Fitting a nanobody to a Streptomyces DUF2795 domain-containing protein

The chemical problem at this site is that greasy and polar groups sit side by side. The target, a DUF2795 domain-containing protein from Streptomyces, presents a largely helical surface where prolines, an isoleucine and a phenylalanine lie among amide side chains and a lysine. A binder has to cover the nonpolar parts without leaving the polar ones buried and unpartnered.

Target sequence: MYLPVGPVRRADRQDHQDSEETAMASISPIDLQKALKGAEYPASRDDLVTLARDNGADDTLVEKLADAPTDEFDGPNDVQKAVFGNE

Starting nanobody (VHH): QVQLQESGGGLVQAGGSLRLSCAASGRTDNIALMGWFRQAPGKEREFVAAVFWDDGRSYNADSVKGRFTISRDNAKNTVSLQMNSLKPEDTAVYYCAAQTLDERRQEFTKYWGQGTQVTVSS

Folding the sequences together gives this model.
């Protein structure tokens, strides 16, 4: 019998391994600025999407950035407004 | 330098309401965004809500949408979080946060308050 008898303490915490609950979580302005580290402004939306991917941003964040209604940004506050201000 | 001071935390029963406030002081002329994060013991810090300082638009995390309302008072450099229909899972230390923008560098600096405890009992 190869089963562990006792319960393995399952990591149902924030440090997901194979679970992708972060794909459903809200993104934050801090996550966005982390994803855009190294940006130079003014910047195009496409260039910021590429940068965010290169910085390893969550796919949900990248999609919100790619779907922004503006395609050029004068500064990081303008990016935050475009990404989060649609609500 | 910005200093942030939270107030309004406490103990409340499930279904109840609570209003948090955060006052900013110091060099506040370049605040771009203020908001709230929360952290329960053993969990990651979680975004709650933010408001853009120049136009008052706000953004809430999905977990609190419809229950929490963030608002600003520019004259007092204060942000508030009205928390309604509270649940035990809202129990956490709530941190005020601010982003200031250095226009020349196009970079944000982040500031955090010390936190205020919110406990929702069932």
């Amino acid at each position: 019998m190869y089963l562990p008898v006792g319960p393995v303490r399952r990591a149902d915490r924030q440090d997901h391994q194979d679970s992708e609950e972060t794909a459903m979580a809200s993104i934050s302005p801090i996550d966005l600025q982390k994803a855009l580290k190294g940006a130079e402004y003014p910047a195009s939306r496409d260039d910021l999407v590429t940068l965010a991917r290169d910085n390893g941003a969550d796919d949900t964040l990248v999609e919100k950035l790619a779907d922004a209604p503006t395609d050029e940004f004068d500064g990081p506050n303008d990016v935050q407004k475009a990404v989060f201000g649609n609500e | 330098q910005v200093q942030l001071q939270e107030s309004g935390g406490g103990l409340v029963q499930a279904g109840g309401s609570l209003r948090l406030s955060c006052a900013a002081s110091g060099r506040t002329d370049n605040i771009a965004l203020m908001g709230w994060f929360r952290q329960a013991p053993g969990k990651e810090r979680e975004f709650v809500a933010a408001v853009f300082w120049d136009d008052g638009r706000s953004y809430n995390a999905d977990s609190v949408k419809g229950r929490f309302t963030i608002s600003r008072d520019n004259a007092k450099n204060t942000v508030s979080l009205q928390m309604n229909s509270l649940k035990p899972e809202d129990t956490a230390v709530y941190y005020c946060a601010a982003q200031t923008l250095d226009e020349r560098r196009q970079e944000f600096t982040k500031y955090w308050g010390q936190g205020t405890q919110v406990t929702v009992s069932s």

Every complex described here is a computed model, and every outcome is a prediction drawn from such models, with nothing measured. Residues are numbered sequentially along each chain, not by an antibody scheme. Each trial is made on, and compared with, the best design so far, which I call the template.

Trial 1. Leucine in place of Phe108, in the binder's CDR3, ranks higher than the starting design. The phenylalanine lies against target Gln33, Pro76, Asn77 and Gln80, whereas leucine keeps only Gln33 and Pro76. The pose shifts, binder Gln106 reaches target Gly75, and binder Asp55 loses its salt bridge to target Lys81. The smaller side chain may let the nanobody settle more comfortably. Leu108 joins the template.

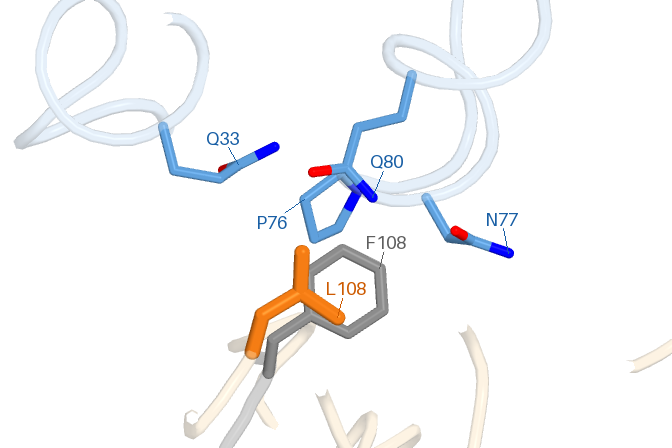
Leucine in place of Phe108 beside target Gln33, Pro76, Asn77 and Gln80, with the old side chain gray, the new one orange and target residues blue. Throughout, dashed lines are the polar contacts of just the one model drawn; some don't hold up in repeat predictions, and the text doesn't count them.

Trial 2. With isoleucine in place of Phe52, in CDR2, the design ranks far lower. The aromatic ring spans target Gln80, Lys81 and Phe84, and a branched aliphatic group may be a poor stand-in for that flat surface. The variant cannot be placed reliably on the target, so its own contacts are unknown.

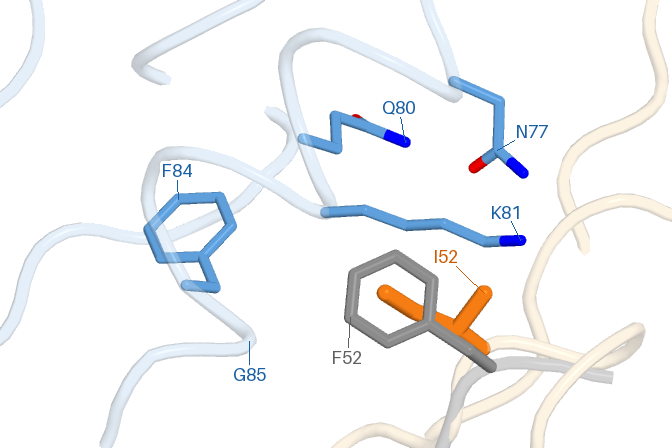
Isoleucine in place of Phe52, laid onto the earlier pose, near target Gln80, Lys81 and Phe84.

Trial 3. Tryptophan in place of Lys110, in CDR3, ranks higher. Lysine touches only target Ile30, while the indole covers both Pro29 and Ile30 and donates a hydrogen bond to Gln33. A broad ring with one polar group seems well matched to this mixed patch. Binder Leu108 trades packing against target Gln33 for a backbone hydrogen bond to it, and binder Asp55 regains its salt bridge. Trp110 is carried forward.

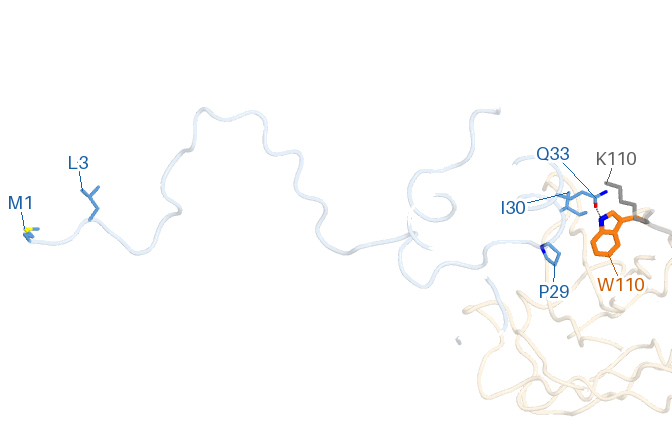
Tryptophan in place of Lys110, with target residues including Pro29, Ile30 and Gln33.

Trial 4. Leucine in place of Ala32, in CDR1, ranks about level with the template. Alanine only grazes target Asn77, and leucine rests against it. However, binder Gln106 lets go of target Tyr41 and Pro76, among other rearrangements, so gains and losses may cancel. Alanine stays.

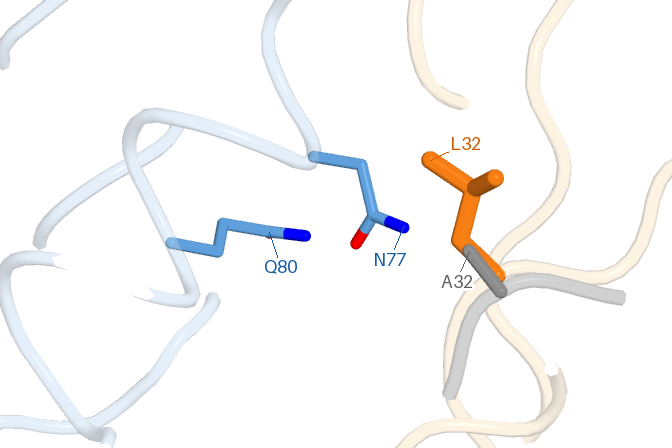
Leucine in place of Ala32, near target Asn77 and Gln80.

Trial 5. The design ranks lower with valine in place of Leu108 in CDR3. Valine keeps the backbone hydrogen bond to target Gln33 and the contact with Pro76, and even adds packing against Gln33. Binder Gln106 does lose target Pro76, which suggests that the shorter, beta-branched side chain supports the surrounding loop less well.

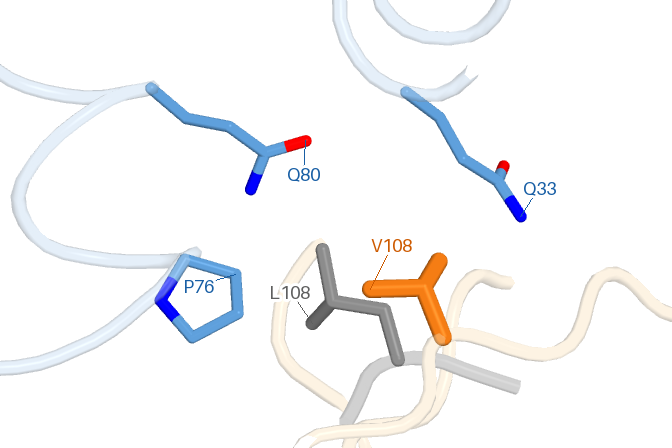
Valine in place of Leu108, with target Gln33, Pro76 and Gln80.

Trial 6. Alanine in place of Phe52, in CDR2, ranks lower. Where the ring covers target Gln80, Lys81 and Phe84, the methyl group finds no lasting partner. Binder Leu33 picks up a contact with target Gln80, but that apparently cannot make up for the lost surface.

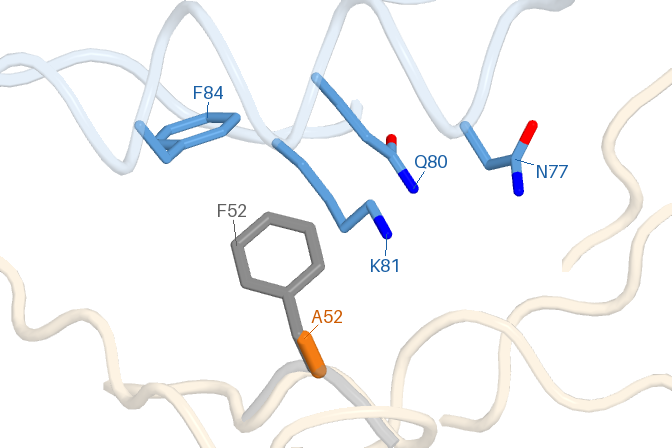
Alanine in place of Phe52, facing target Asn77, Gln80, Lys81 and Phe84.

Trial 7. Serine in place of Asp55, in CDR2, leaves the ranking essentially unchanged. The salt bridge to target Lys81 disappears, and serine makes no stable contact. Binder Asp54 still pairs with that lysine, and binder Arg57 gains a hydrogen bond to the backbone of target Gly85, either of which could cushion the loss. The template keeps Asp55.

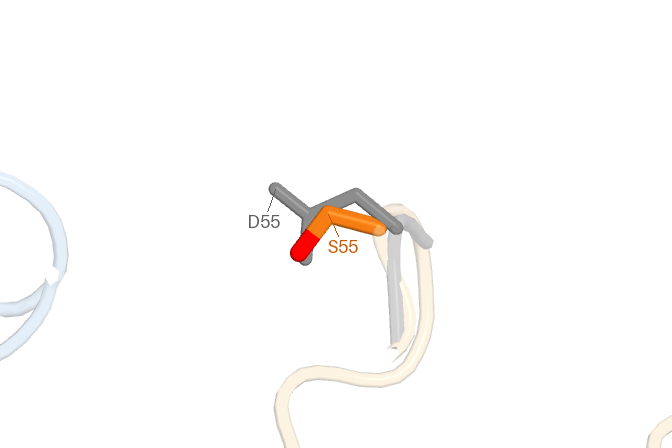
Serine in place of Asp55, with the old binder laid onto the new pose and no target residue near enough to draw.

Trial 8. Aspartate in place of Leu33, in CDR1, ranks about the same. Nonpolar contact with target Pro29 gives way to a hydrogen bond with target Gln80, while binder Tyr59 takes up contact with the proline. The position seems to straddle greasy and polar surface, so either chemistry finds a partner. Leu33 is retained.

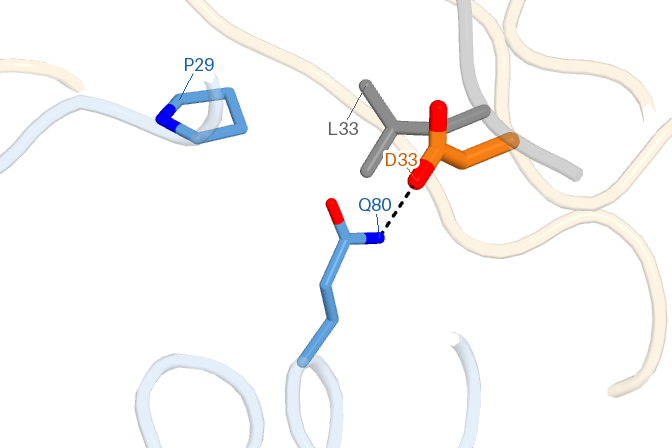
Aspartate in place of Leu33, with target Pro29 and Gln80.

Trial 9. Tyrosine in place of Ala32 in CDR1, together with asparagine in place of Gln99 in CDR3, ranks far lower. Tyrosine leans on target Asn77. Asparagine, one methylene shorter than glutamine, loses the hydrogen bond to target Gln80 and only brushes that residue and Gln33. Lost reach is a plausible cause, but so is the tyrosine's bulk, and neither substitution is tested alone.

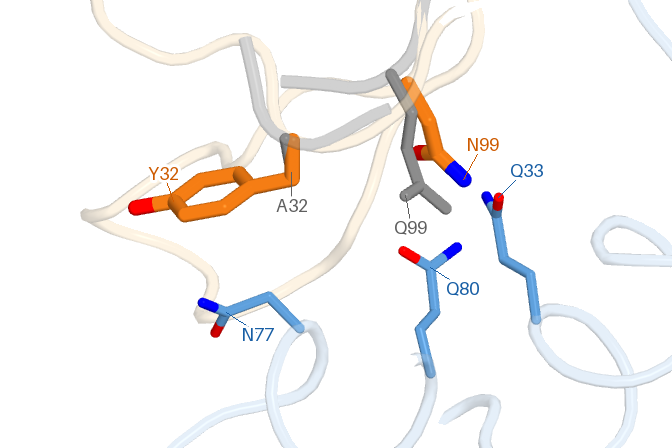
Asparagine in place of Gln99 and tyrosine in place of Ala32, with the old binder laid onto the new pose, near target Gln33, Asn77 and Gln80.

Trial 10. Serine in place of Ala32, in CDR1, ranks alongside the template and is not kept. Both small side chains merely skim target Asn77, and the added hydroxyl finds no hydrogen bond across the interface.

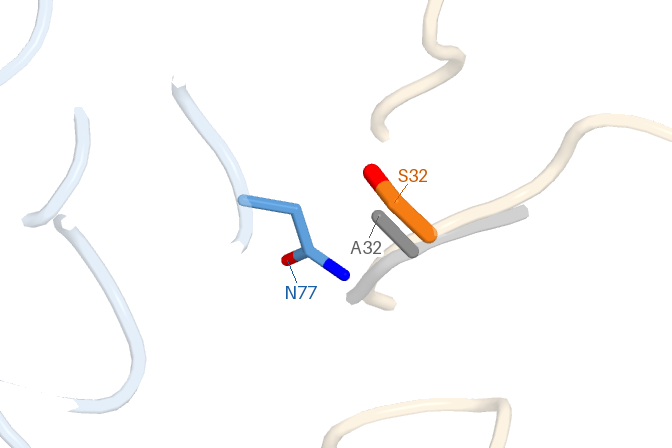
Serine in place of Ala32, beside target Asn77.

Trial 11. With phenylalanine in place of Arg57, in CDR2, the ranking holds steady. The substitution removes a positive charge near target Lys81 and lays a ring against target Phe84 and Gly85. Both look helpful on paper, so the contacts do not explain the lack of gain. Arg57 remains.

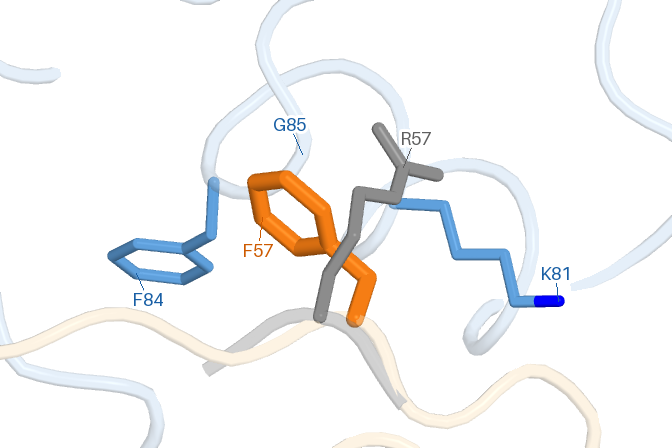
Phenylalanine in place of Arg57, with target Lys81, Phe84 and Gly85.

Trial 12. Threonine in place of Trp110, in CDR3, ranks lower. Threonine still touches target Ile30 and hydrogen bonds to Gln33, but it no longer covers Pro29. New hydrogen bonds from binder Gln99 to target Gln33 and the Pro29 backbone do not rescue it. Lysine also misses that proline, so the indole's breadth is probably what sets tryptophan apart.

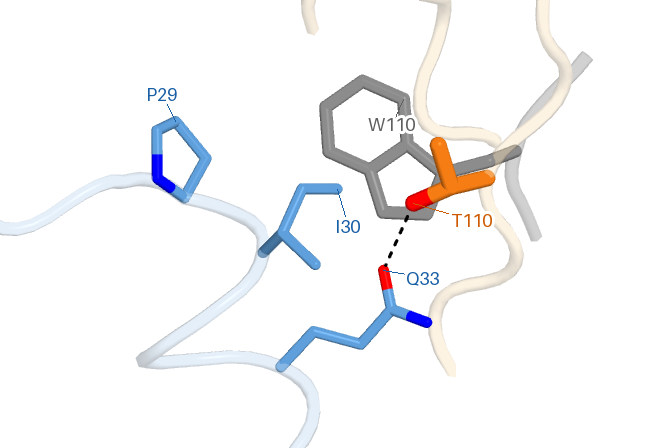
Threonine in place of Trp110, beside target Pro29, Ile30 and Gln33.

Trial 13. Lysine in place of Arg57, in CDR2, ranks no differently to speak of. Arginine sits near the like charge of target Lys81, while the new lysine has no persistent target contact. Any repulsion relieved is presumably minor, and the template is unchanged.

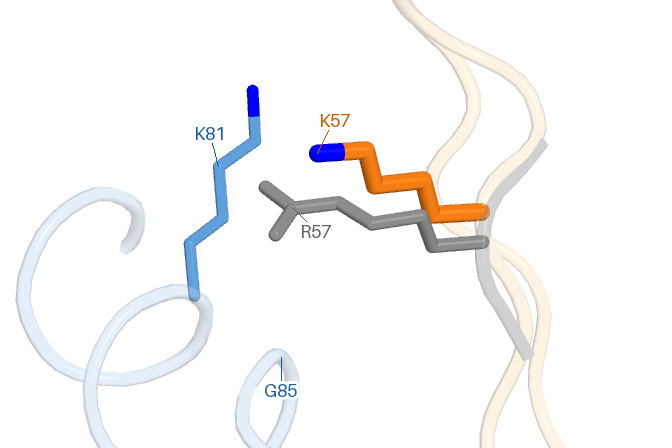
Lysine in place of Arg57, with target Lys81 and Gly85.

Trial 14. Methionine in place of Leu33 in CDR1, combined with aspartate in place of Leu108 in CDR3, ranks far lower. Methionine preserves the contact with target Pro29. Aspartate touches target Gln33 but loses the backbone hydrogen bond to it and the packing on Pro76, and binder Trp110 loses its own bond to that glutamine. A carboxylate is probably costly beside the nonpolar proline, though the paired substitutions prevent firm blame.

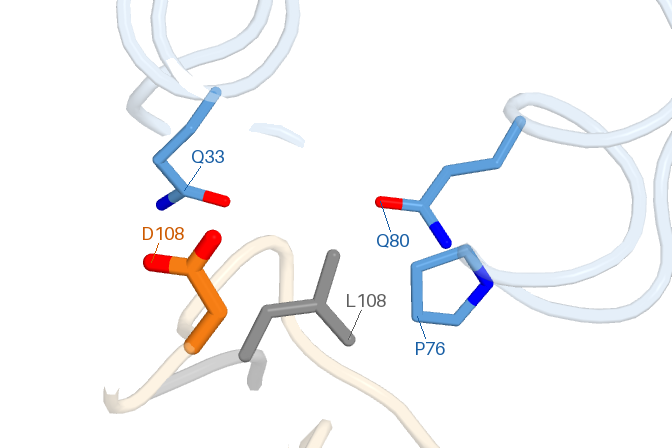
Aspartate in place of Leu108, near target Gln33, Pro76 and Gln80.

Trial 15. Putting valine in place of Phe52, in CDR2, ranks the design lower. Valine reaches target Lys81 but not Gln80 or Phe84, and the salt bridge from binder Asp55 goes too. All three aliphatic replacements fall short, which points to a need for the ring, although the contacts do not say why isoleucine fares worst.

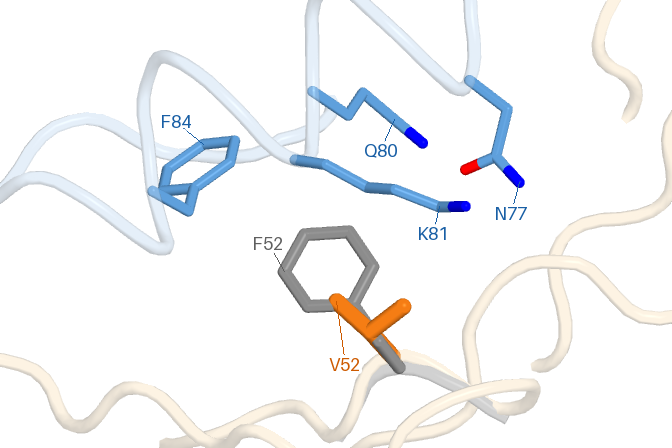
Valine in place of Phe52, with target Asn77, Gln80, Lys81 and Phe84.

Trial 16. Threonine in place of Ala32 in CDR1, along with isoleucine in place of Tyr59 in CDR2, ranks higher. Threonine sits against target Asn77, which alanine hardly reaches. Isoleucine keeps target Phe84 but gives up the tyrosine's contacts with target Ile27 and Glu87, including a hydrogen bond to the Ile27 backbone. A neater fit may outweigh those losses, but neither substitution can be credited separately. Both enter the template.

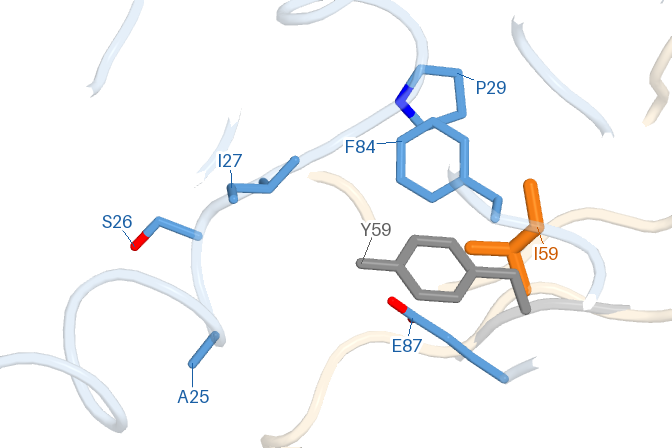
Isoleucine in place of Tyr59, with target residues including Ile27, Pro29, Phe84 and Glu87.

Trial 17. Glycine in place of Arg57, in CDR2, ranks on a par with the template. Arginine now hydrogen bonds to the backbone of target Gly85, and glycine offers no regular contact, so that bond appears to be worth little. The substitution is not adopted.

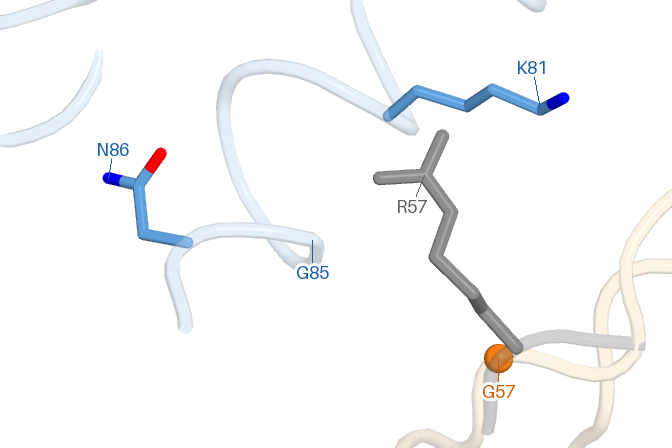
Glycine in place of Arg57, near target Lys81, Gly85 and Asn86.

The best design overall is the template from trial 16, carrying Thr32, Ile59, Leu108 and Trp110. It ranks far higher than the start in predicted binding, and its interface is modeled with confidence.

Final sequence: QVQLQESGGGLVQAGGSLRLSCAASGRTDNITLMGWFRQAPGKEREFVAAVFWDDGRSINADSVKGRFTISRDNAKNTVSLQMNSLKPEDTAVYYCAAQTLDERRQELTWYWGQGTQVTVSS

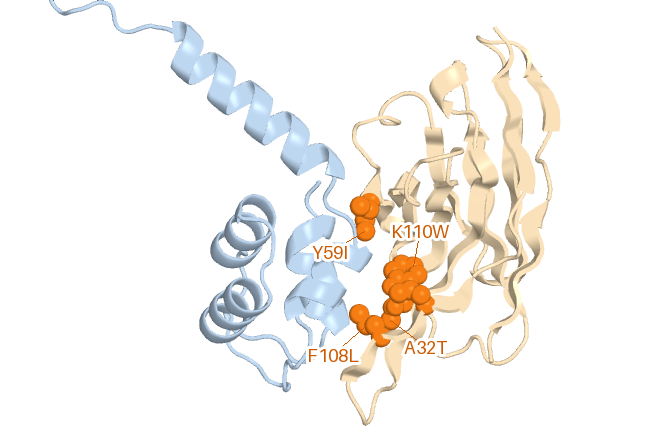
The whole final complex, with the target pale blue, the binder pale orange and the side chains that differ from the start as orange spheres.

As for what this target wants, the predictions favor three well-fitted hydrophobic side chains on the binder. Phe52 lays a ring across target Gln80, Lys81 and Phe84. Trp110 covers target Pro29 and Ile30 while hydrogen bonding to Gln33. Leu108 meets target Pro76 and Gln33, and does better there than either the larger phenylalanine or the smaller valine.

Around these, the favored design keeps binder Gln99 within hydrogen-bonding reach of target Gln80, and binder Asp54, never varied here, paired with target Lys81. Its framework residues Phe37, Phe47 and Trp112, also untested, cover the target from Ser28 to Ile30. Binder Thr32 and Ile59 are favored as a pair. Binder positions 33, 55 and 57 tolerate the single substitutions tried, with no predicted gain.

The predictions argue against replacing the binder's ring at 52 with a small or branched aliphatic group, or shrinking Leu108 or Trp110. They also strongly disfavor two binder combinations, Tyr32 with Asn99 and Met33 with Asp108. An extra contact is no guarantee of a higher rank here, and the shape of the side chain making it appears to matter more.